The target is a bacterial YchJ-like middle NTF2-like domain-containing protein, shown here as what may be one domain of it: MKISVNSLCPCGSLKKYKKCCKLFHDNIKKPSNALELMKSRFSAYAFEQSEYIIKTTHKDNPDFSTNISVWREEIEMFSKNTNFEKLEILNFEESEFEAFVTFKATLFQNNNDISFIEKSKFKKLDDIWLYVTGEFYDKDEKLLN

The starting binder is an antibody Fv: VH: QVQLQESGPGLVKPSETLSLTCTVSGFSVTRDGWHWVRQAPGKGLEWLGVINYLIIKHYNTPFTSRLTISVDTSKNQFSLKLSSVTAADTAVYYCARGRSGYSFHWGQGTLVTVSS VL: EIVLTQSPDFQSVTPKEKVTITCRASQSVAEWLHWYQQKPDQSPKLLIKHASTLVSGIPSRFSGSGSGTDFTLTINSLEAEDAATYYCQQYTNRQATFGQGTKLEIK

Co-folded model of the target and the binder:
Amino acid sequence: MKISVNSLCPCGSLKKYKKCCKLFHDNIKKPSNALELMKSRFSAYAFEQSEYIIKTTHKDNPDFSTNISVWREEIEMFSKNTNFEKLEILNFEESEFEAFVTFKATLFQNNNDISFIEKSKFKKLDDIWLYVTGEFYDKDEKLLN
Amino acid sequence: QVQLQESGPGLVKPSETLSLTCTVSGFSVTRDGWHWVRQAPGKGLEWLGVINYLIIKHYNTPFTSRLTISVDTSKNQFSLKLSSVTAADTAVYYCARGRSGYSFHWGQGTLVTVSS
Amino acid sequence: EIVLTQSPDFQSVTPKEKVTITCRASQSVAEWLHWYQQKPDQSPKLLIKHASTLVSGIPSRFSGSGSGTDFTLTINSLEAEDAATYYCQQYTNRQATFGQGTKLEIK
Repeated sequence: MKISVNSLCPCGSLKKYKKCCKLFHDNIKKPSNALELMKSRFSAYAFEQSEYIIKTTHKDNPDFSTNISVWREEIEMFSKNTNFEKLEILNFEESEFEAFVTFKATLFQNNNDISFIEKSKFKKLDDIWLYVTGEFYDKDEKLLN
Repeated sequence: QVQLQESGPGLVKPSETLSLTCTVSGFSVTRDGWHWVRQAPGKGLEWLGVINYLIIKHYNTPFTSRLTISVDTSKNQFSLKLSSVTAADTAVYYCARGRSGYSFHWGQGTLVTVSS
Repeated sequence: EIVLTQSPDFQSVTPKEKVTITCRASQSVAEWLHWYQQKPDQSPKLLIKHASTLVSGIPSRFSGSGSGTDFTLTINSLEAEDAATYYCQQYTNRQATFGQGTKLEIK
């Protein structure tokens, strides 16, 4: 990993990583809502925090796997090969046990632009927000619906 | 509207490599999951594999040694290569877009016959 | 591998009747069970996604229900154009599988 803990947090908070999402990754704090969870997961990918991604994934996620070692390797491979340039929050909707966060991720792999918009679904289980699934849109797609 | 169109040779000789391309319009191949599914004549649907938005590939277990799925972002295409084919690989091959929960939106399909 | 078992394999039906097709998964697939209609010489067409969500443009006589391991596709008041083969499909643990199909024919 080339990103320093003294760098600005990839989540876009304008705080240093070590004083922002690192606190979630080190289990010092837990996200209080789905928006915080989503931002912390983006930073987790950027900082190769694969255990945090696995820990915060709902068992109903279609990519959930009991083969943890393979799943960890997939996350690490993506993290190592991807430049996590920017995160923009487009919408946040929350109810008591379910939430949606729409965001734009600006990502590059070997100078190829792989950016996207995602509407992510989250569920609350035992007072913990977990990622369930996402619906993906082109980075230039209008999401007025 | 997202549209998917398969292309490639309709006839392949045994032991050679089957190669197909899916051209995607109306959406970028760098997002969602991009699947290949086949259907032998008179038979059911058989999933072959996927390449997803994380550029991660997963193949149906029996095909892991013969199958390669790849993407060409400059042409907005993804591709299938199946090596060492036999008559048992004769099928209609479909490309498909997988959205949330991996529901599929299908291309038109292309018949590939493996014959001498 | 998750096996999807459809019932029945084949059914001859009269127009206007209610038709029920079931799909049982060998393990839970949560809500990620989808239904397709395939007519001869055509690609499959998505009818129902996420167990029960009717896809835009699909007639309202089609509906889906269930979660976990037991799922049902219902055609309320069958029309002649509904003669086709129907498939359920899931994706979990990096593998997609399809049911064996249910062929509906018109009496």

Binder residues are marked HC or LC for heavy or light chain, and unmarked residues belong to the target. Numbering runs sequentially along each chain rather than following an antibody scheme.

The site has a hydrophobic patch, formed by helical Met77 and Phe78 with strand residues Phe116 and Phe136, which faces CDR-H2. Nearby, Glu74 on the helix and Asp63 on a loop make an acidic pair. The light chain and CDR-H3 meet that loop around Pro62, CDR-H3 also lies against the strand bearing Thr133 and Glu135, and CDR-H1 reaches Ile114 and Asp138.

Every structure and binding effect here is a model's prediction, presumably a sensible estimate but never a measurement. Each variant is built on and compared with the reference, the best design so far.

We begin with LC R94K. In the starting design, this CDR-L3 arginine forms a salt bridge with Glu74, rests against Asp63 and hydrogen-bonds to its backbone. The variant comes out level in the prediction, so the reference stays. Lysine loses the hydrogen bond but keeps the packing and salt bridge, suggesting that either long, positive side chain will serve.

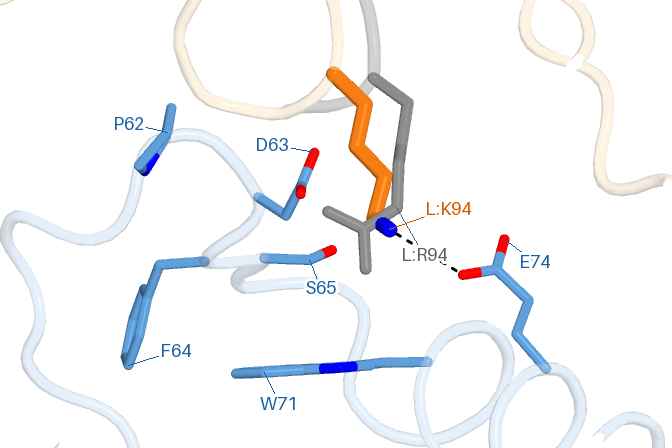
LC R94K near Asp63 and Glu74, with the old side chain gray, the new one orange and target residues blue. Only one of the repeated predictions is pictured each time, with dashes for its possible hydrogen bonds; only those that persist from model to model count as bonds in the text.

LC R94N replaces the same partner of Asp63 and Glu74 with a short, neutral amide. This variant comes out behind. Asparagine makes no lasting contact, and HC Arg99 rearranges and loses its salt bridge to Glu135. Taken with the lysine result, this suggests that the position needs positive charge, reach or both.

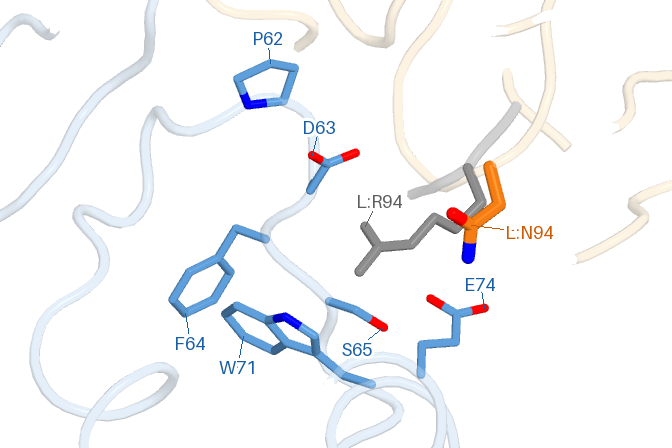
LC R94N with Asp63, Trp71 and Glu74.

HC G101L adds a side chain in CDR-H3, where glycine only grazes Pro62 and Thr133. The prediction is essentially unchanged. Leucine lies against both residues, but CDR-H1 loses contacts with Tyr137 and Phe116, so gains and losses may cancel.

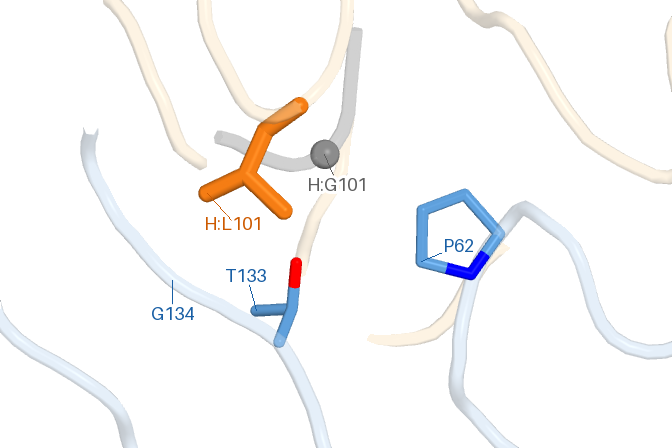
HC G101L beside Pro62, Thr133 and Gly134.

The next variant combines HC I56L and HC H58R in CDR-H2. Both old residues meet Glu74, the isoleucine by packing and the histidine through a hydrogen bond. The pair comes out ahead in the prediction and becomes the reference. HC Leu56 now sits against Met77, while HC Arg58 forms salt bridges with Asp63 and Glu74. A positive charge spanning the acidic pair is a plausible explanation, although neither edit is tested alone.

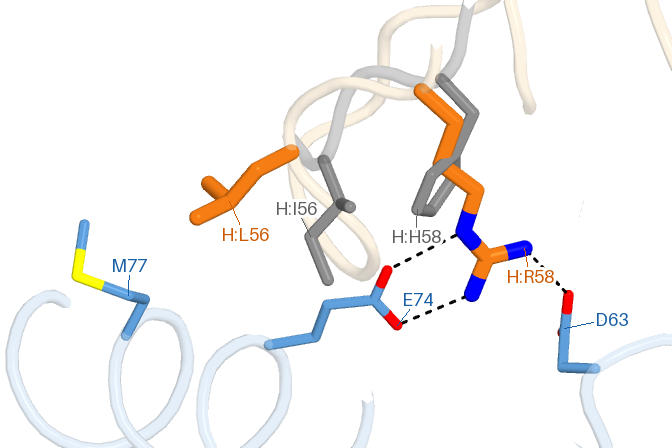
HC I56L and HC H58R with Asp63, Glu74 and Met77.

HC T30A and LC W32N shrink two side chains. The threonine touches Ile114, and the tryptophan covers Pro62 and Thr133 while hydrogen-bonding to the Asp60 backbone. The prediction puts this variant behind. Alanine has no stable contact, and asparagine keeps the hydrogen bond without the ring's packing. Lost nonpolar contact at either position, or both, is the likely cost.

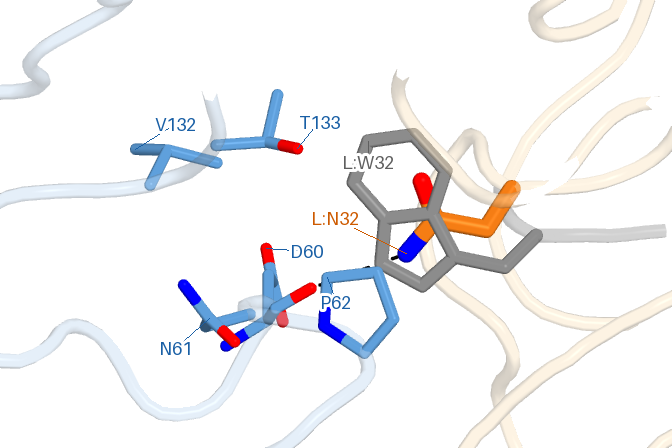
LC W32N beside Asp60, Pro62 and Thr133.

LC Y91M and LC N93Q alter CDR-L3, where the tyrosine brushes Pro62 and Asp63 and the asparagine skims Phe64 through Thr66. Together they come out behind. LC Gln93 makes a backbone hydrogen bond with Pro62, but the binder shifts, breaking the salt bridges from HC Arg58 to Asp63 and HC Arg99 to Glu135. Lightly engaged residues may still help set the binder's orientation.

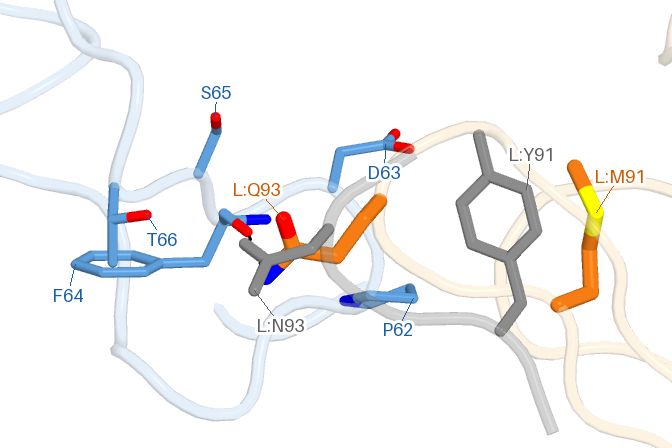
LC Y91M and LC N93Q along the loop from Pro62 to Thr66.

HC I55R puts a charge where isoleucine has no consistent contact in this reference. It comes out about even and is not kept. The arginine only just reaches Gln109 and finds no acidic partner, which may be why it adds nothing.

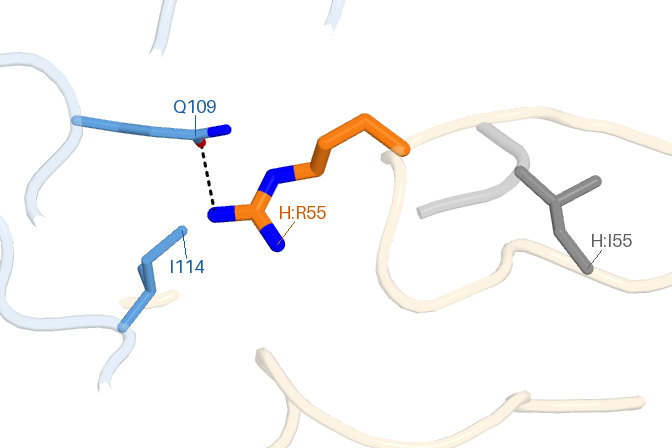
HC I55R near Gln109 and Ile114, with the old binder superimposed on the new pose.

HC D32G removes a CDR-H1 side chain that makes only glancing contact with Phe136. This variant comes out ahead and is the new reference. Glycine has no firm contact of its own, but HC Thr30 gains a hydrogen bond to the Asp113 backbone, HC Tyr53 meets Phe78, and HC Leu54 moves from Phe78 to Asn112. Removing a carboxylate beside a hydrophobic patch, or freeing the backbone, may let the neighboring residues settle.

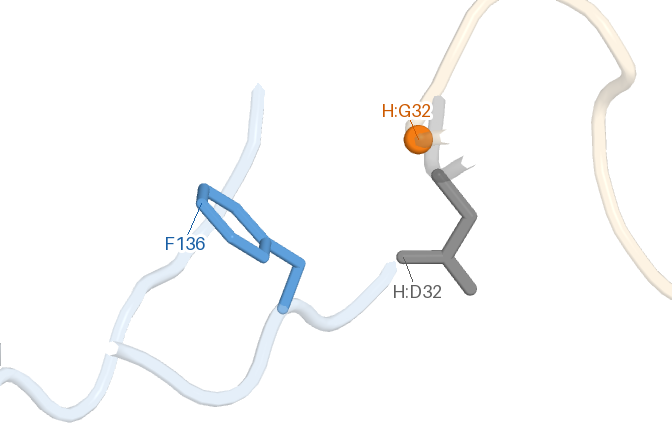
HC D32G next to Phe136.

HC Y53F comes paired with HC L56I, which restores the starting isoleucine. The tyrosine leans on Phe78 and has a backbone hydrogen bond to Gln109, while the leucine touches Met77 and Phe78. In the prediction the pair comes out ahead, and both edits enter the reference. HC Phe53 keeps the hydrogen bond and nestles among Phe78, Phe116 and Phe136, and HC Ile56 returns to Glu74. A ring without a hydroxyl plausibly suits this aromatic cluster, though the two edits cannot be separated.

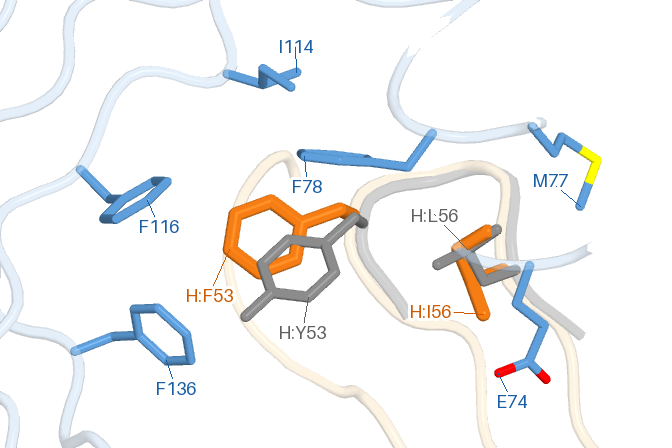
HC Y53F and HC L56I with Glu74, Met77, Phe78, Phe116 and Phe136.

HC R31Y replaces an arginine that lies along Ser115 and Phe116, hydrogen-bonds to the Ser115 backbone and pairs with Asp138. The result is a tie, and arginine stays. Tyrosine contacts Phe116, Phe136 and Tyr137 and bonds to the Asp138 backbone, apparently a fair exchange for the salt bridge.

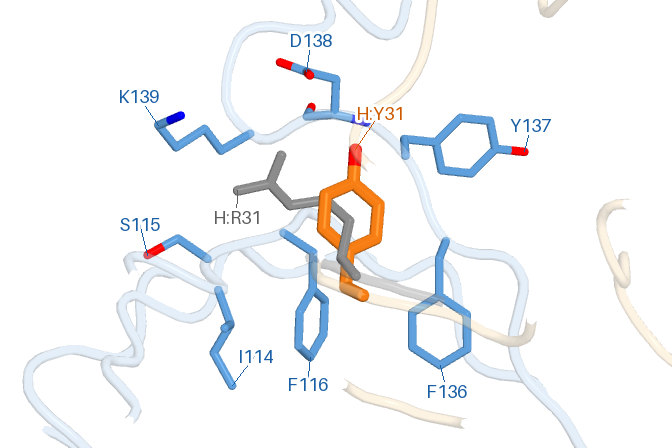
HC R31Y among Ser115, Phe116, Phe136, Tyr137 and Asp138.

LC Y91M now appears alone, in a reference where the tyrosine rests on Pro62. It comes out neither ahead nor behind. Methionine scarcely reaches Pro62, while LC Arg94 adds contacts with Asp63 and Trp71. This hints that the earlier setback came from LC N93Q or the combination, although the reference has changed since then.

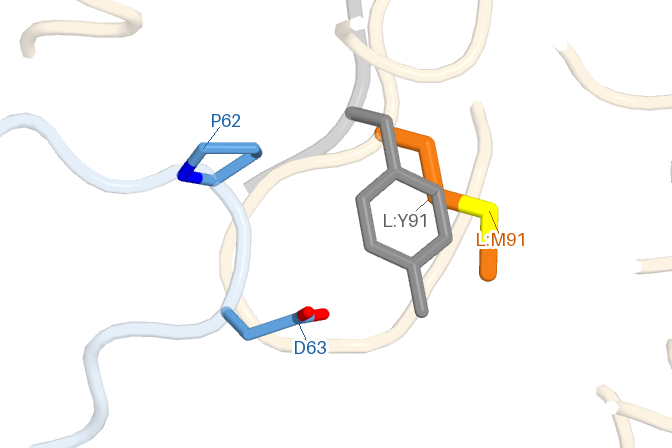
LC Y91M beside Pro62 and Asp63.

HC I55L and LC Y91F are both chemically conservative. By now HC Ile55 fits against Met77, Asn81 and Gln109, and LC Tyr91 still meets Pro62. The variant comes out far behind in the prediction. Both new side chains make only faint contact, HC Phe53 loses Phe78 and Gln109, and HC Thr30 loses its bond to Asp113. Isoleucine's branching may now help seat CDR-H2, but the light-chain edit could also contribute.

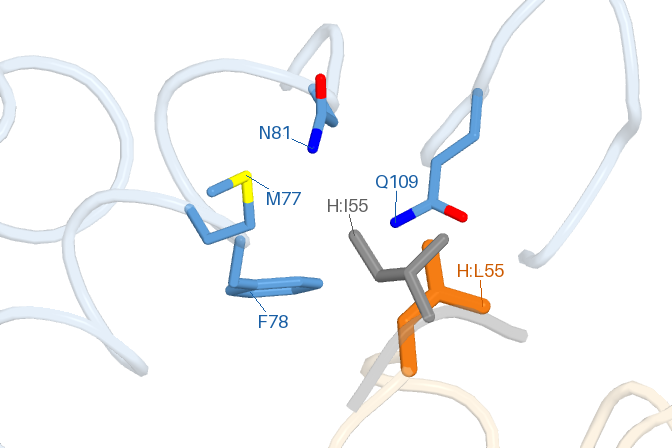
HC I55L with Met77, Phe78, Asn81 and Gln109.

HC I55M changes that same isoleucine, alongside HC S100Y in CDR-H3. The serine hydrogen-bonds to Thr133 and holds Glu135 through packing and a backbone hydrogen bond. This pair falls behind by a wide margin. Tyrosine spreads over Lys121 and Thr133 through Glu135, but methionine finds no stable contact, and the same HC Phe53 and HC Thr30 interactions disappear. The repeated pattern points toward HC position 55 without isolating it. Its earlier tolerance of arginine may reflect that the isoleucine was not yet engaged.

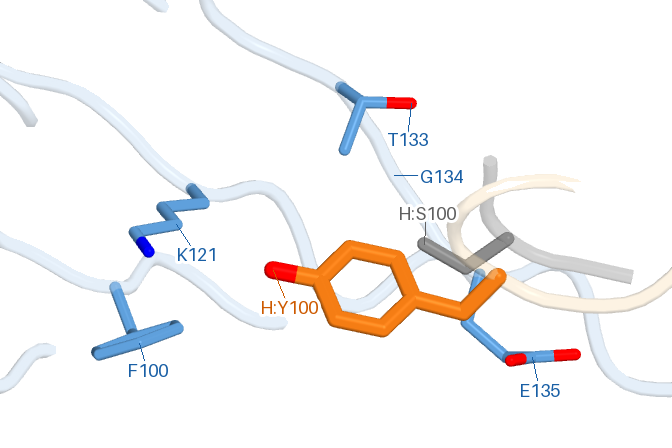
HC S100Y with the target's Lys121, Thr133, Gly134 and Glu135.

HC F53H and LC T92F change the ring lodged among Phe78, Phe116 and Phe136 and a threonine that hardly meets Pro62. The prediction places the variant far behind. LC Phe92 gains packing from Asp60 to Pro62, but histidine loses Phe78 and the bond to Gln109, and HC Leu54 leaves Asn112 and Ile114. A smaller, more polar ring probably suits the cluster poorly, though the added light-chain bulk may share the blame.

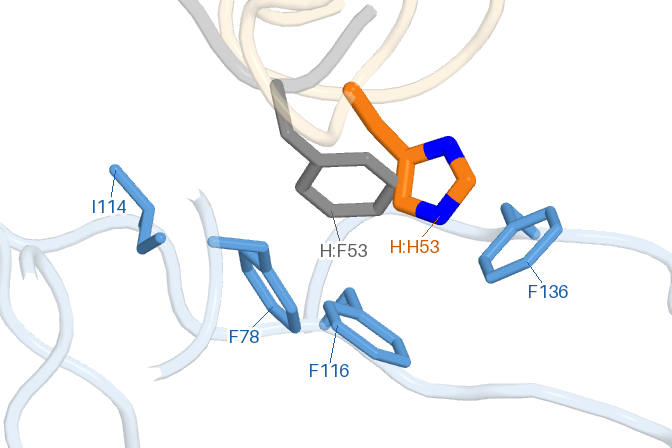
HC F53H facing Phe78, Ile114, Phe116 and Phe136.

HC R31M revisits the arginine that engages Ser115, Phe116 and Asp138. It comes out level and is set aside. Methionine lies against Phe116 and Asp138 without the polar bonds. Since arginine, tyrosine and methionine fare alike, packing seems to matter more than charge here.

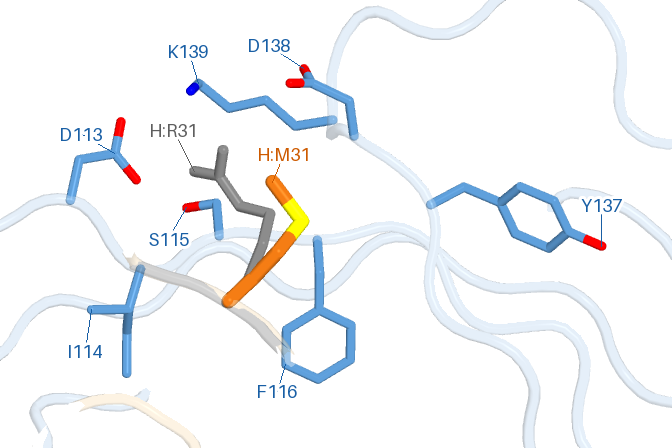
HC R31M near Ser115, Phe116 and Asp138.

HC T30W enlarges the threonine that touches Ile114 and bonds to the Asp113 backbone. The variant comes out behind. Tryptophan keeps both interactions, but HC Phe53 loses its bond to Gln109 and HC Leu54 loses Ile114. The large ring may crowd neighboring CDR-H2.

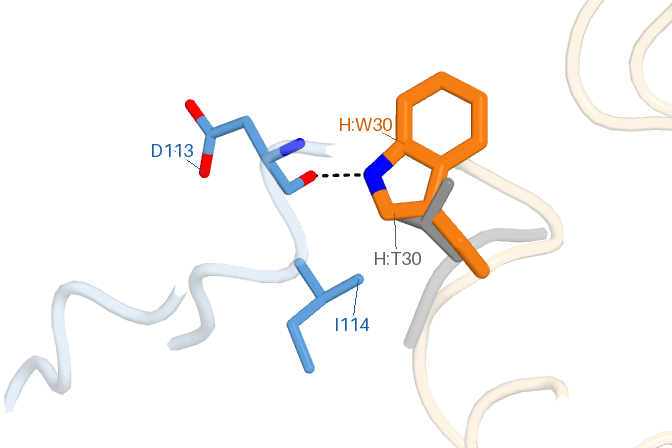
HC T30W beside Asp113 and Ile114.

HC F27L and HC R99H replace a phenylalanine lying on Tyr137 and Asp138 and an arginine paired with Glu135 and Glu141. In the prediction they come out even, leaving the reference unchanged. Leucine retains only Asp138, and histidine trades the salt bridges for contact with Leu144. The contacts do not readily explain why these losses cost so little.

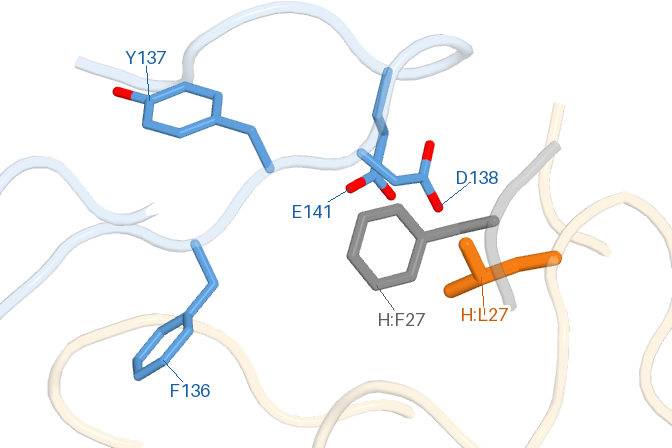
HC F27L with Phe136, Tyr137, Asp138 and Glu141.

The best design overall carries HC D32G, HC Y53F and HC H58R, with HC position 56 back at isoleucine. It comes out far ahead of the start in the prediction, and its interface is modelled with confidence.

Its sequence is: VH: QVQLQESGPGLVKPSETLSLTCTVSGFSVTRGGWHWVRQAPGKGLEWLGVINFLIIKRYNTPFTSRLTISVDTSKNQFSLKLSSVTAADTAVYYCARGRSGYSFHWGQGTLVTVSS VL: EIVLTQSPDFQSVTPKEKVTITCRASQSVAEWLHWYQQKPDQSPKLLIKHASTLVSGIPSRFSGSGSGTDFTLTINSLEAEDAATYYCQQYTNRQATFGQGTKLEIK

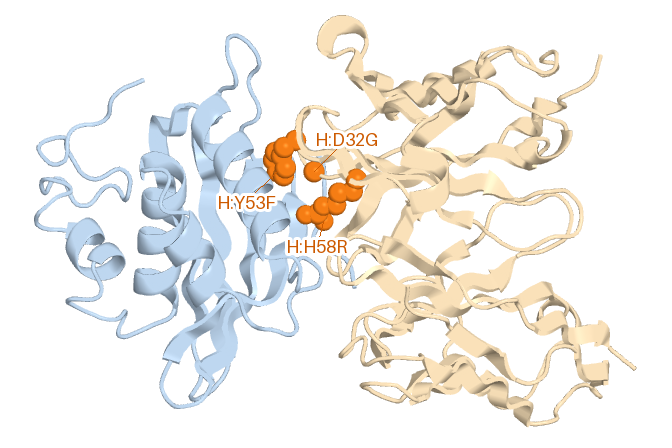
The final complex, with the target pale blue, the binder pale orange and the changes HC D32G, HC Y53F and HC H58R as orange spheres.

For this target, the predictions favor a hydrophobic CDR-H2 of closely matched shape, with phenylalanine at HC 53 among Phe78, Phe116 and Phe136, and isoleucine at HC 55 against Met77, Asn81 and Gln109. They also favor long, positive side chains facing Asp63 and Glu74, namely arginine at HC 58 and arginine or lysine at LC 94. Around these sit tryptophan at LC 32 over Pro62, a compact threonine at HC 30 and glycine at HC 32. The evidence for HC 53, HC 55, HC 58 and LC 32 rests on paired edits and is correspondingly less certain.

HC 31 accepts several large side chains, and the edits tried at HC 27, HC 99 and HC 101 make little predicted difference. The predictions argue against a short, neutral residue at LC 94, a bulky ring at HC 30 and aspartate at HC 32. Above all, they disfavor changes that pull HC Phe53 away from Phe78 and Gln109, even when those changes look conservative or add contacts elsewhere.